# Mutating an antibody Fv against a Hint domain protein

The target is a Hedgehog/Intein (Hint) domain-containing protein from Paracoccaceae: MTRSIHDSLLTRNTTCSSSIGATTLPIGTIIYTLDGALPVEYLSPGDRIVTRAGVKKLRGVLTNRSGFQLSFDRPEVFYADGAEIRAI

The starting antibody Fv: VH: EVQLQQSGAELVKPGASVKLSCKASGYSFTDLTMYWVKQRPGQGPEWIGEIYVLNLKIKFNEKFKSKATLTVDKSSSTAYIQLSSLTSEDSAVYYCSSTVWDIETRTLYEYWGQGTTLTVSS VL: DVVMTQTPKFLLVSAGDRVTITCKASQSVDDDLAWYQQKPGQSPKLLIYYASNRYTGVPDRFTGSGYGTDFTFTISAVQAEDLAVYFCQQLDSVPRTFGGGTKLEIK

The two are predicted to dock like this:
């Protein structure tokens, strides 16, 4: 269960997700976007993110204790602090 | 489930300002994108702007930039639209809406308030 | 601004008829196109997002298709409760413009 029970629109408790550690981006992580290289905390849904497969729209941002996770229509490889990172 | 409760109808005079509210419940407010839409009688809707509550990032219809101000109060889970220098052209129903992207299922959810009727009359 | 040209503006049909509504964007909006239903006195309801994805709980008689500039919304067999105004919205660029709407009436 998450720290916030009311965070789930679908009443799903997804606190057991193992993806947090592998894809979590700390605050201040620089993401390549069409609007420039921006800290991850400045992003919002609809922003155009540079990925290995071209420019893709950001669909969601999940926050947790460790930072941020980015979500797209499908798994993408984007750039975080200059390194390729897989969004899951 | 997200529920959006909008403030009650307003009757105001030209030249005044009004602040309309949209209270969200049933989900973490900081994860919502809050949209505002204007709809005059017998016409299609008109997008005013949106605010992503997490970082307060605003995207705005330039047509409304001098007319409307979008804010949120995270402590009360409430979004606001303030309309200034009101004219009869501002008479409309104003809707708030919110969207959430469920990362695990990659599913979009969208919710609408009931609308607030604003009447600007001399 | 991206102009969304929606046709037709008005339809009068019989229950069971197939209805087709189109939206044409003045420039590509990729698949960032939504379809809404608005019944009299109610808030809009999302039916289709990303051009072809049916929103949760929406009956399968409602379908959408298209990519780029040309989008189609179809009701395969109209029912009496489908009386409403239907409109598209592009969400690719700011402002997120709406089509002019299609009023659907049932004989």

Numbering is sequential along each chain, and antibody residues are marked VH or VL. CDR-H2 meets target residues E41 to D47 and T63. CDR-H3 covers target R59, G60, L62 and S71 to P75, while VL aspartates pair with the basic target residues R48, K57 and R59.

All structures and binding changes here are computed predictions, not measurements. Each variant is built on and compared with the template, the best design so far.

## VH Y109->F

What does removing this CDR-H3 hydroxyl do? Predicted binding is improved, and the variant becomes the template. The tyrosine has no steady target contact, whereas phenylalanine rests against target I5 in a shifted pose. A less polar ring plausibly suits that aliphatic neighbor.

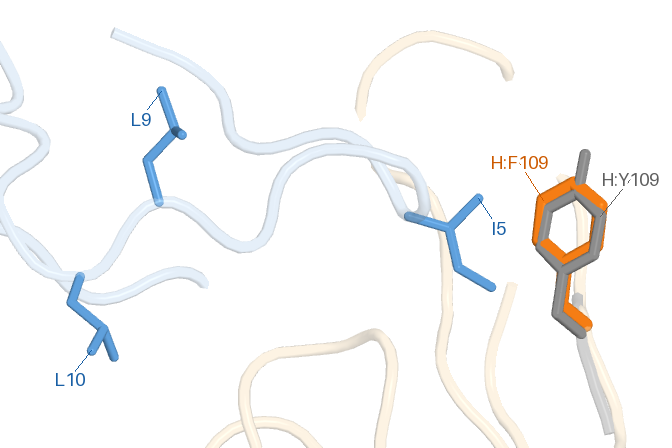
VH Y109->F with target I5, L9 and L10, showing the old side chain in gray, the new in orange and the target in blue. The close-ups each come from a single predicted structure, whose polar contacts are dashed; only those that persist from model to model count as bonds in the text.

## VL D31->R

How does a charge reversal in CDR-L1 fare? It is favored by the calculation and kept. Aspartate pairs with target R59 but sits near the like-charged D73; arginine bridges to D73 and sits near R59. The pose shifts, and VL D30 loses its salt bridge to target K57. Pairing with D73 may be the better bargain.

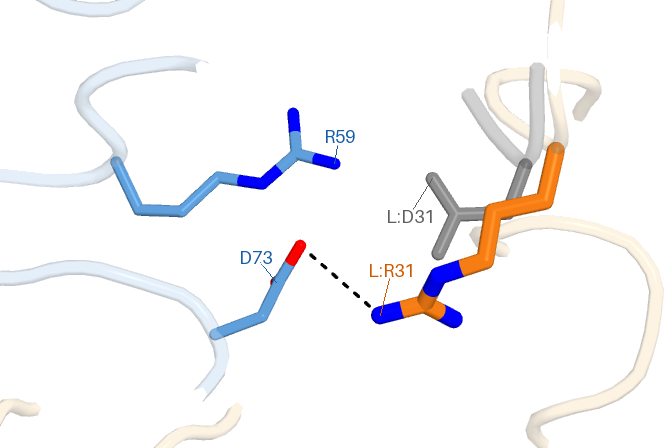
VL D31->R with target R59 and D73.

## VL L91->V

Does a shorter side chain matter here in CDR-L3? Predicted binding is unchanged, so the template stays. Both residues only graze target K57, which probably explains the indifference. VH R106 gains a hydrogen bond to the target F72 backbone without evident benefit.

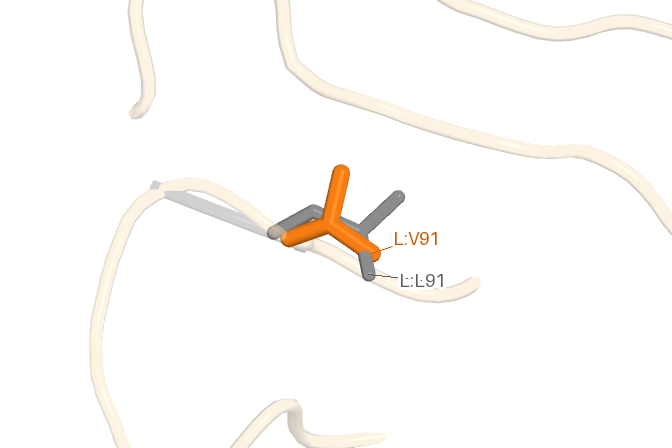
VL L91->V, with no target residue near enough to draw.

## VH I103->V

What follows from trimming one carbon in CDR-H3? The mutation is expected to enhance affinity and joins the template. Valine keeps isoleucine's contacts with target L62 and S71 and adds I88. VH W101 also meets target D73, and VH R106 bonds to the F72 backbone, suggesting that the smaller residue lets the loop settle better.

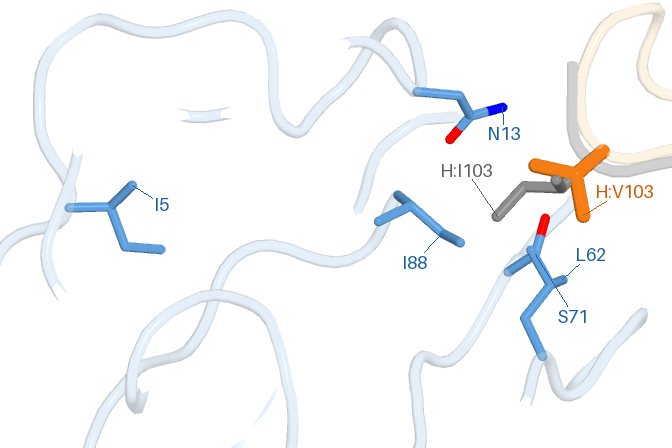
VH I103->V with target I5, N13, L62, S71 and I88.

## VH D31->E

What does a longer acid do in CDR-H1? It leaves predicted binding about the same and is not kept. Neither side chain steadily touches the target, and VH W101 loses its contact with target D73 at no apparent cost.

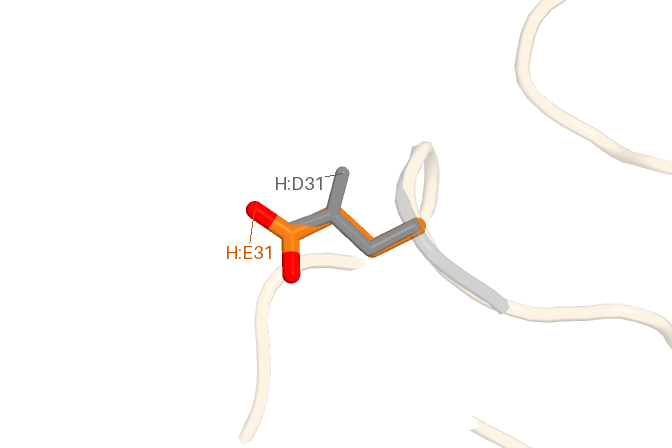
VH D31->E, with no target residue in drawing range.

## VH Y52->F / VH R106->P / VL R31->D

How do these mutations in three loops fare together? They are strongly disfavored by the calculation and dropped. In the template, VH Y52 lies against target S44 and P45, while VH R106 bonds to the F72 and I88 backbone and leans on R74 and P75. VL R31 has no steady contact in that model.

The variant cannot be placed reliably, so its contacts are unknown. Proline cannot donate arginine's hydrogen bonds and may distort CDR-H3, but no single mutation can be blamed.

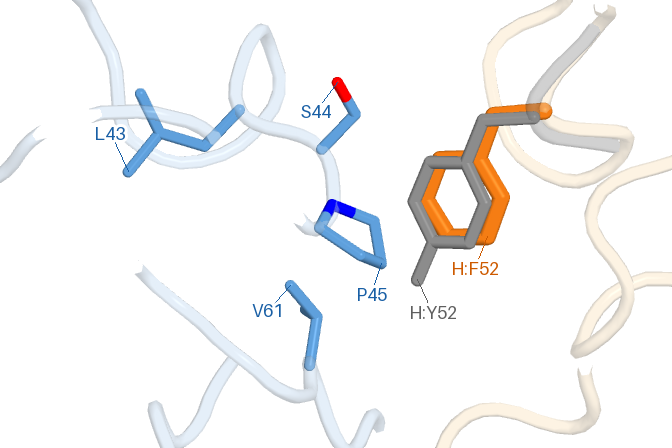
VH Y52->F laid onto the template's pose, with target L43, S44, P45 and V61.

## VL Y55->H / VL L91->V / VL R96->K

What if VL valine 91 returns with two companions? Predicted binding is improved, and all three enter the template. VL positions 55 and 96 have no steady contact before or after, and 91 still only brushes target K57. VL D92 gains a backbone hydrogen bond to K57, while VH W101 loses target D73 and VH V103 loses L62. These contacts do not clearly explain the gain, which belongs to the set.

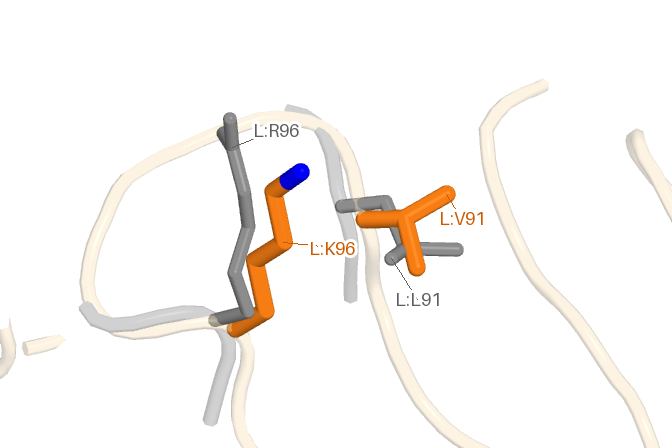
VL L91->V / VL R96->K, with no target residue close enough to show.

## VL Y50->W

How does a larger ring fare in CDR-L2? It is expected to reduce affinity, so tyrosine stays. Both rings lie against target R59. Elsewhere, VH V103 trades target S71 for L62, VH R106 loses R74, and VL V91 gains a backbone bond to K57. The added bulk may unsettle CDR-H3.

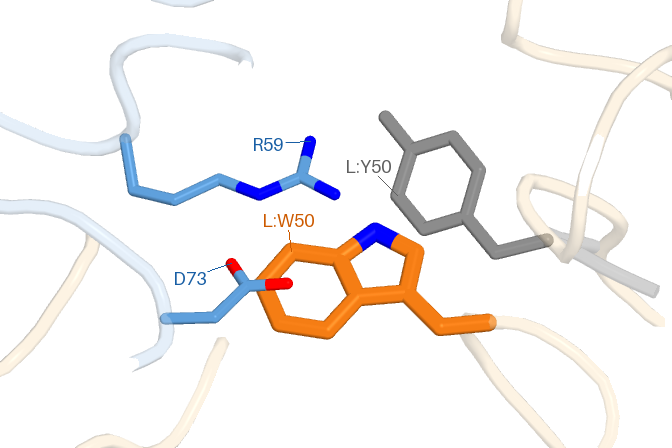
VL Y50->W with target R59 and D73.

## VL R31->K

Does it matter which basic residue sits here? Predicted binding is unchanged, and arginine remains. Lysine likewise bridges to target D73 near R59, so charge seems more important than shape. New contacts from VH K57 to target S44 and VH V103 to L62 bring no clear advantage.

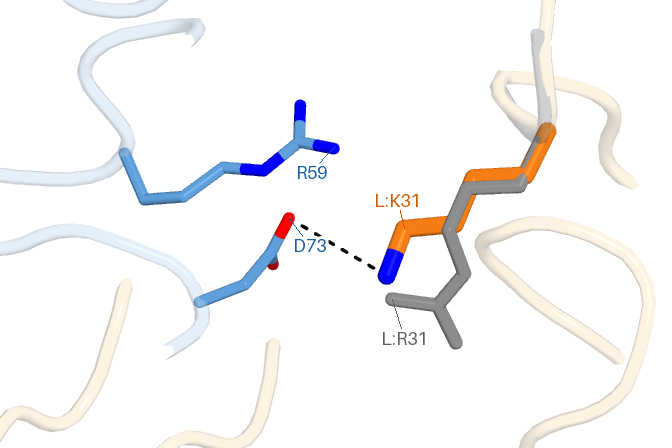
VL R31->K with target R59 and D73.

## VH W101->F

What happens when phenyl replaces indole in CDR-H3? Predicted binding is reduced, and the template stands. Phenylalanine still covers target R59 and G60 but cannot make tryptophan's hydrogen bond to S71. VH V103 also loses target I88 and VH R106 loses P75, so the indole may help position the loop.

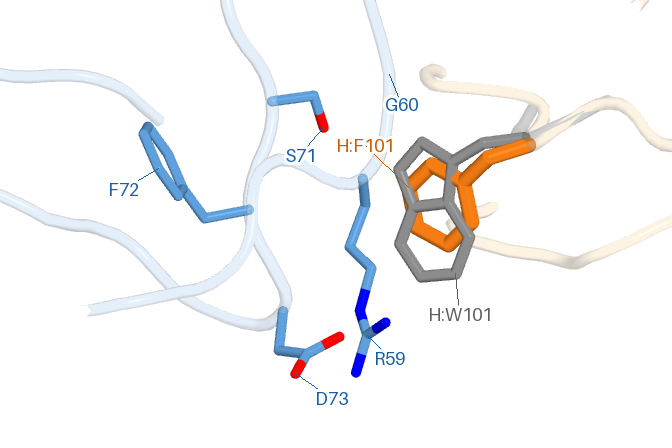
VH W101->F with target R59, G60, S71, F72 and D73.

## VH N55->R

What does a long cation do in CDR-H2? Predicted binding is sharply reduced, and asparagine stays. Its amide bonds to the target backbone at E41 and L43. Arginine keeps the E41 bond and lies along E41 and Y42, but the pose shifts. Despite some new contacts, VH K57 loses its bond to target Y42, and VH K59 loses both P45 and D47. The longer side chain probably displaces this polar network.

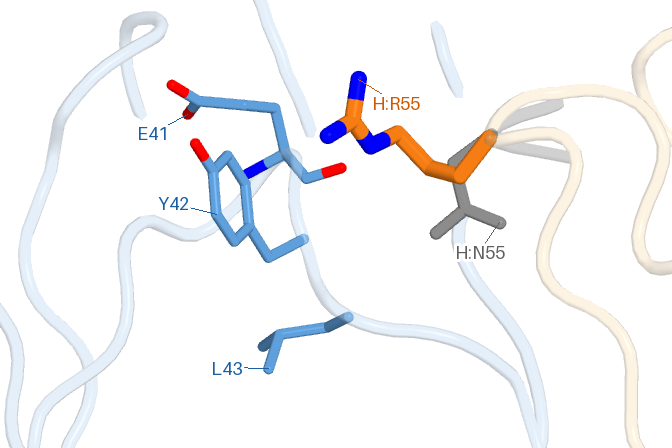
VH N55->R with target E41, Y42 and L43, the template laid onto the new pose.

## VH V103->A

What if this position shrinks further? The calculation has no clear preference, so valine is retained. Alanine touches target L62 instead of S71 and I88, apparently an even exchange.

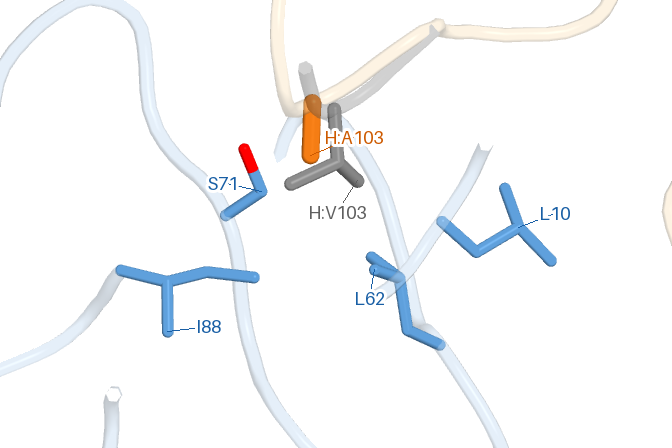
VH V103->A with target L10, L62, S71 and I88, the template laid onto the new pose.

## VH T33->S / VH L54->R / VL Y50->M

How does this combination across both chains fare? It is disfavored by the calculation and set aside. VH residue 33 only skims target P45 either way. VH R54 keeps leucine's contact with target T63 and adds a hydrogen bond, while VL M50 keeps R59 and adds D73. With further contacts gained elsewhere, the interface explains neither the decline nor which mutation causes it.

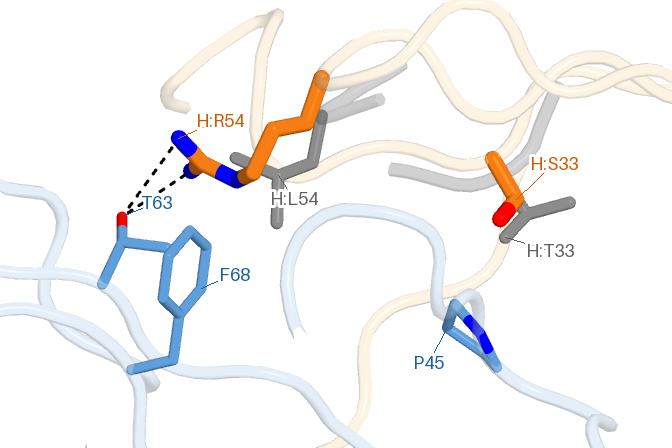
VH T33->S / VH L54->R with target P45, T63 and F68, the template laid onto the new pose.

## VH W101->Y

How does a hydroxyl-bearing ring compare with tryptophan? It is expected to reduce affinity and is not adopted. Tyrosine keeps target R59 but loses G60 and the S71 hydrogen bond. VH V103 trades target I88 for L62, and VH R106 loses R74 and P75. Having a donor seems insufficient without the indole's geometry.

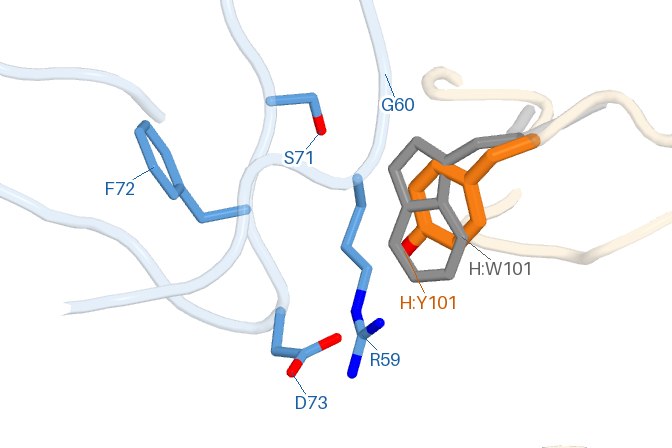
VH W101->Y with target R59, G60, S71, F72 and D73.

## VH W101->E

What about an acid at the same position? Predicted binding is greatly reduced, so tryptophan remains. Rather than pairing with target R59, glutamate leaves R59, G60 and S71 for P45 in a shifted pose. VH V103 moves to target S18, I20 and L62, and VH R106 loses F72 and R74. This patch appears to need a broad, flat ring.

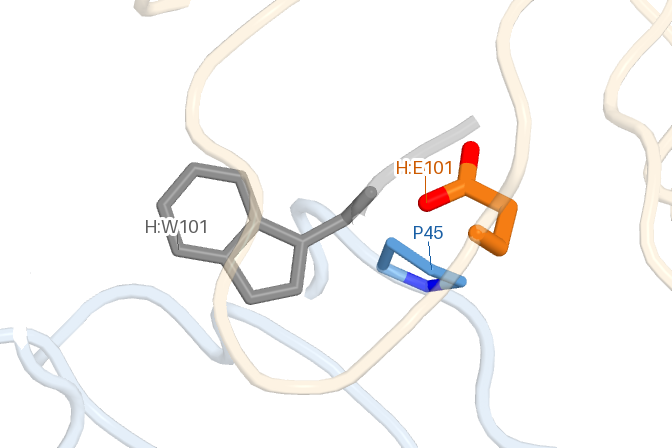
VH W101->E with target P45, the template laid onto the new pose.

## VH V103->G / VL Y50->F / VL D92->F

What do a glycine and two phenylalanines do together? The variant is disfavored by the calculation, and the template holds. VH G103 loses target I88 and scarcely reaches S71, while VL F50 still meets R59. VL F92 rests on target K57 but gives up the salt bridges to R48 and K57. Lost charge pairing is a plausible cause, though it is not tested alone.

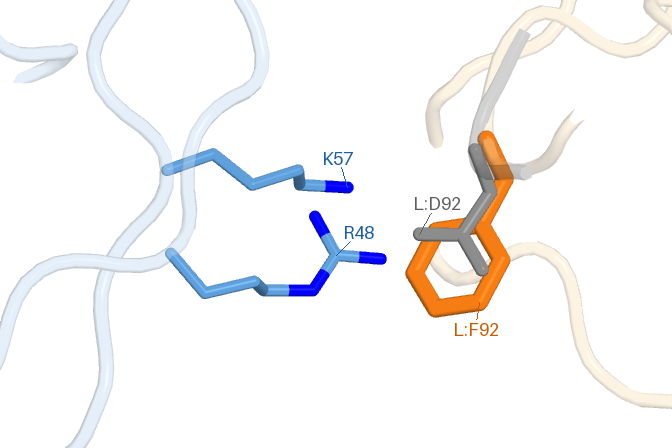
VL D92->F with target R48 and K57.

## The final design

The best design carries VH I103->V / VH Y109->F / VL D31->R / VL Y55->H / VL L91->V / VL R96->K. Its predicted binding is greatly improved over the start, and its interface is modelled with confidence.

Its sequence: VH: EVQLQQSGAELVKPGASVKLSCKASGYSFTDLTMYWVKQRPGQGPEWIGEIYVLNLKIKFNEKFKSKATLTVDKSSSTAYIQLSSLTSEDSAVYYCSSTVWDVETRTLFEYWGQGTTLTVSS VL: DVVMTQTPKFLLVSAGDRVTITCKASQSVDRDLAWYQQKPGQSPKLLIYYASNRHTGVPDRFTGSGYGTDFTFTISAVQAEDLAVYFCQQVDSVPKTFGGGTKLEIK

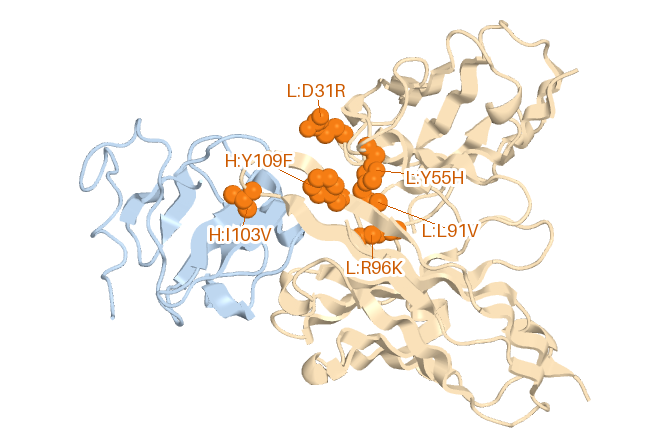
The final complex, with the target pale blue, the antibody pale orange and the mutated side chains as orange spheres.

## What this target wants from a binder

In CDR-H3, the predictions favor tryptophan at VH 101, covering target R59 and G60 and bonding to S71. VH 103 suits a small aliphatic residue, valine or alanine, while VH R106 holds the target backbone at F72 and I88. Phenylalanine is preferred to tyrosine at VH 109, although its I5 contact is absent from the final interface.

In CDR-H2, the favored arrangement has a compact amide at VH 55 bonding to the target backbone, VH K57 and K59 pairing with target D47, VH Y52 against S44 and P45, and VH L54 against T63.

VL supplies complementary charge: acids at 32 and 92 for the target's R48, K57 and R59 patch, and arginine or lysine at 31 for D73. VL Y50 lies against target R59.

The predictions argue against smaller rings or an acid at VH 101, arginine at VH 55 and tryptophan at VL 50. Replacing VH R106 or VL D92 also looks risky, though that evidence comes only from combined mutations.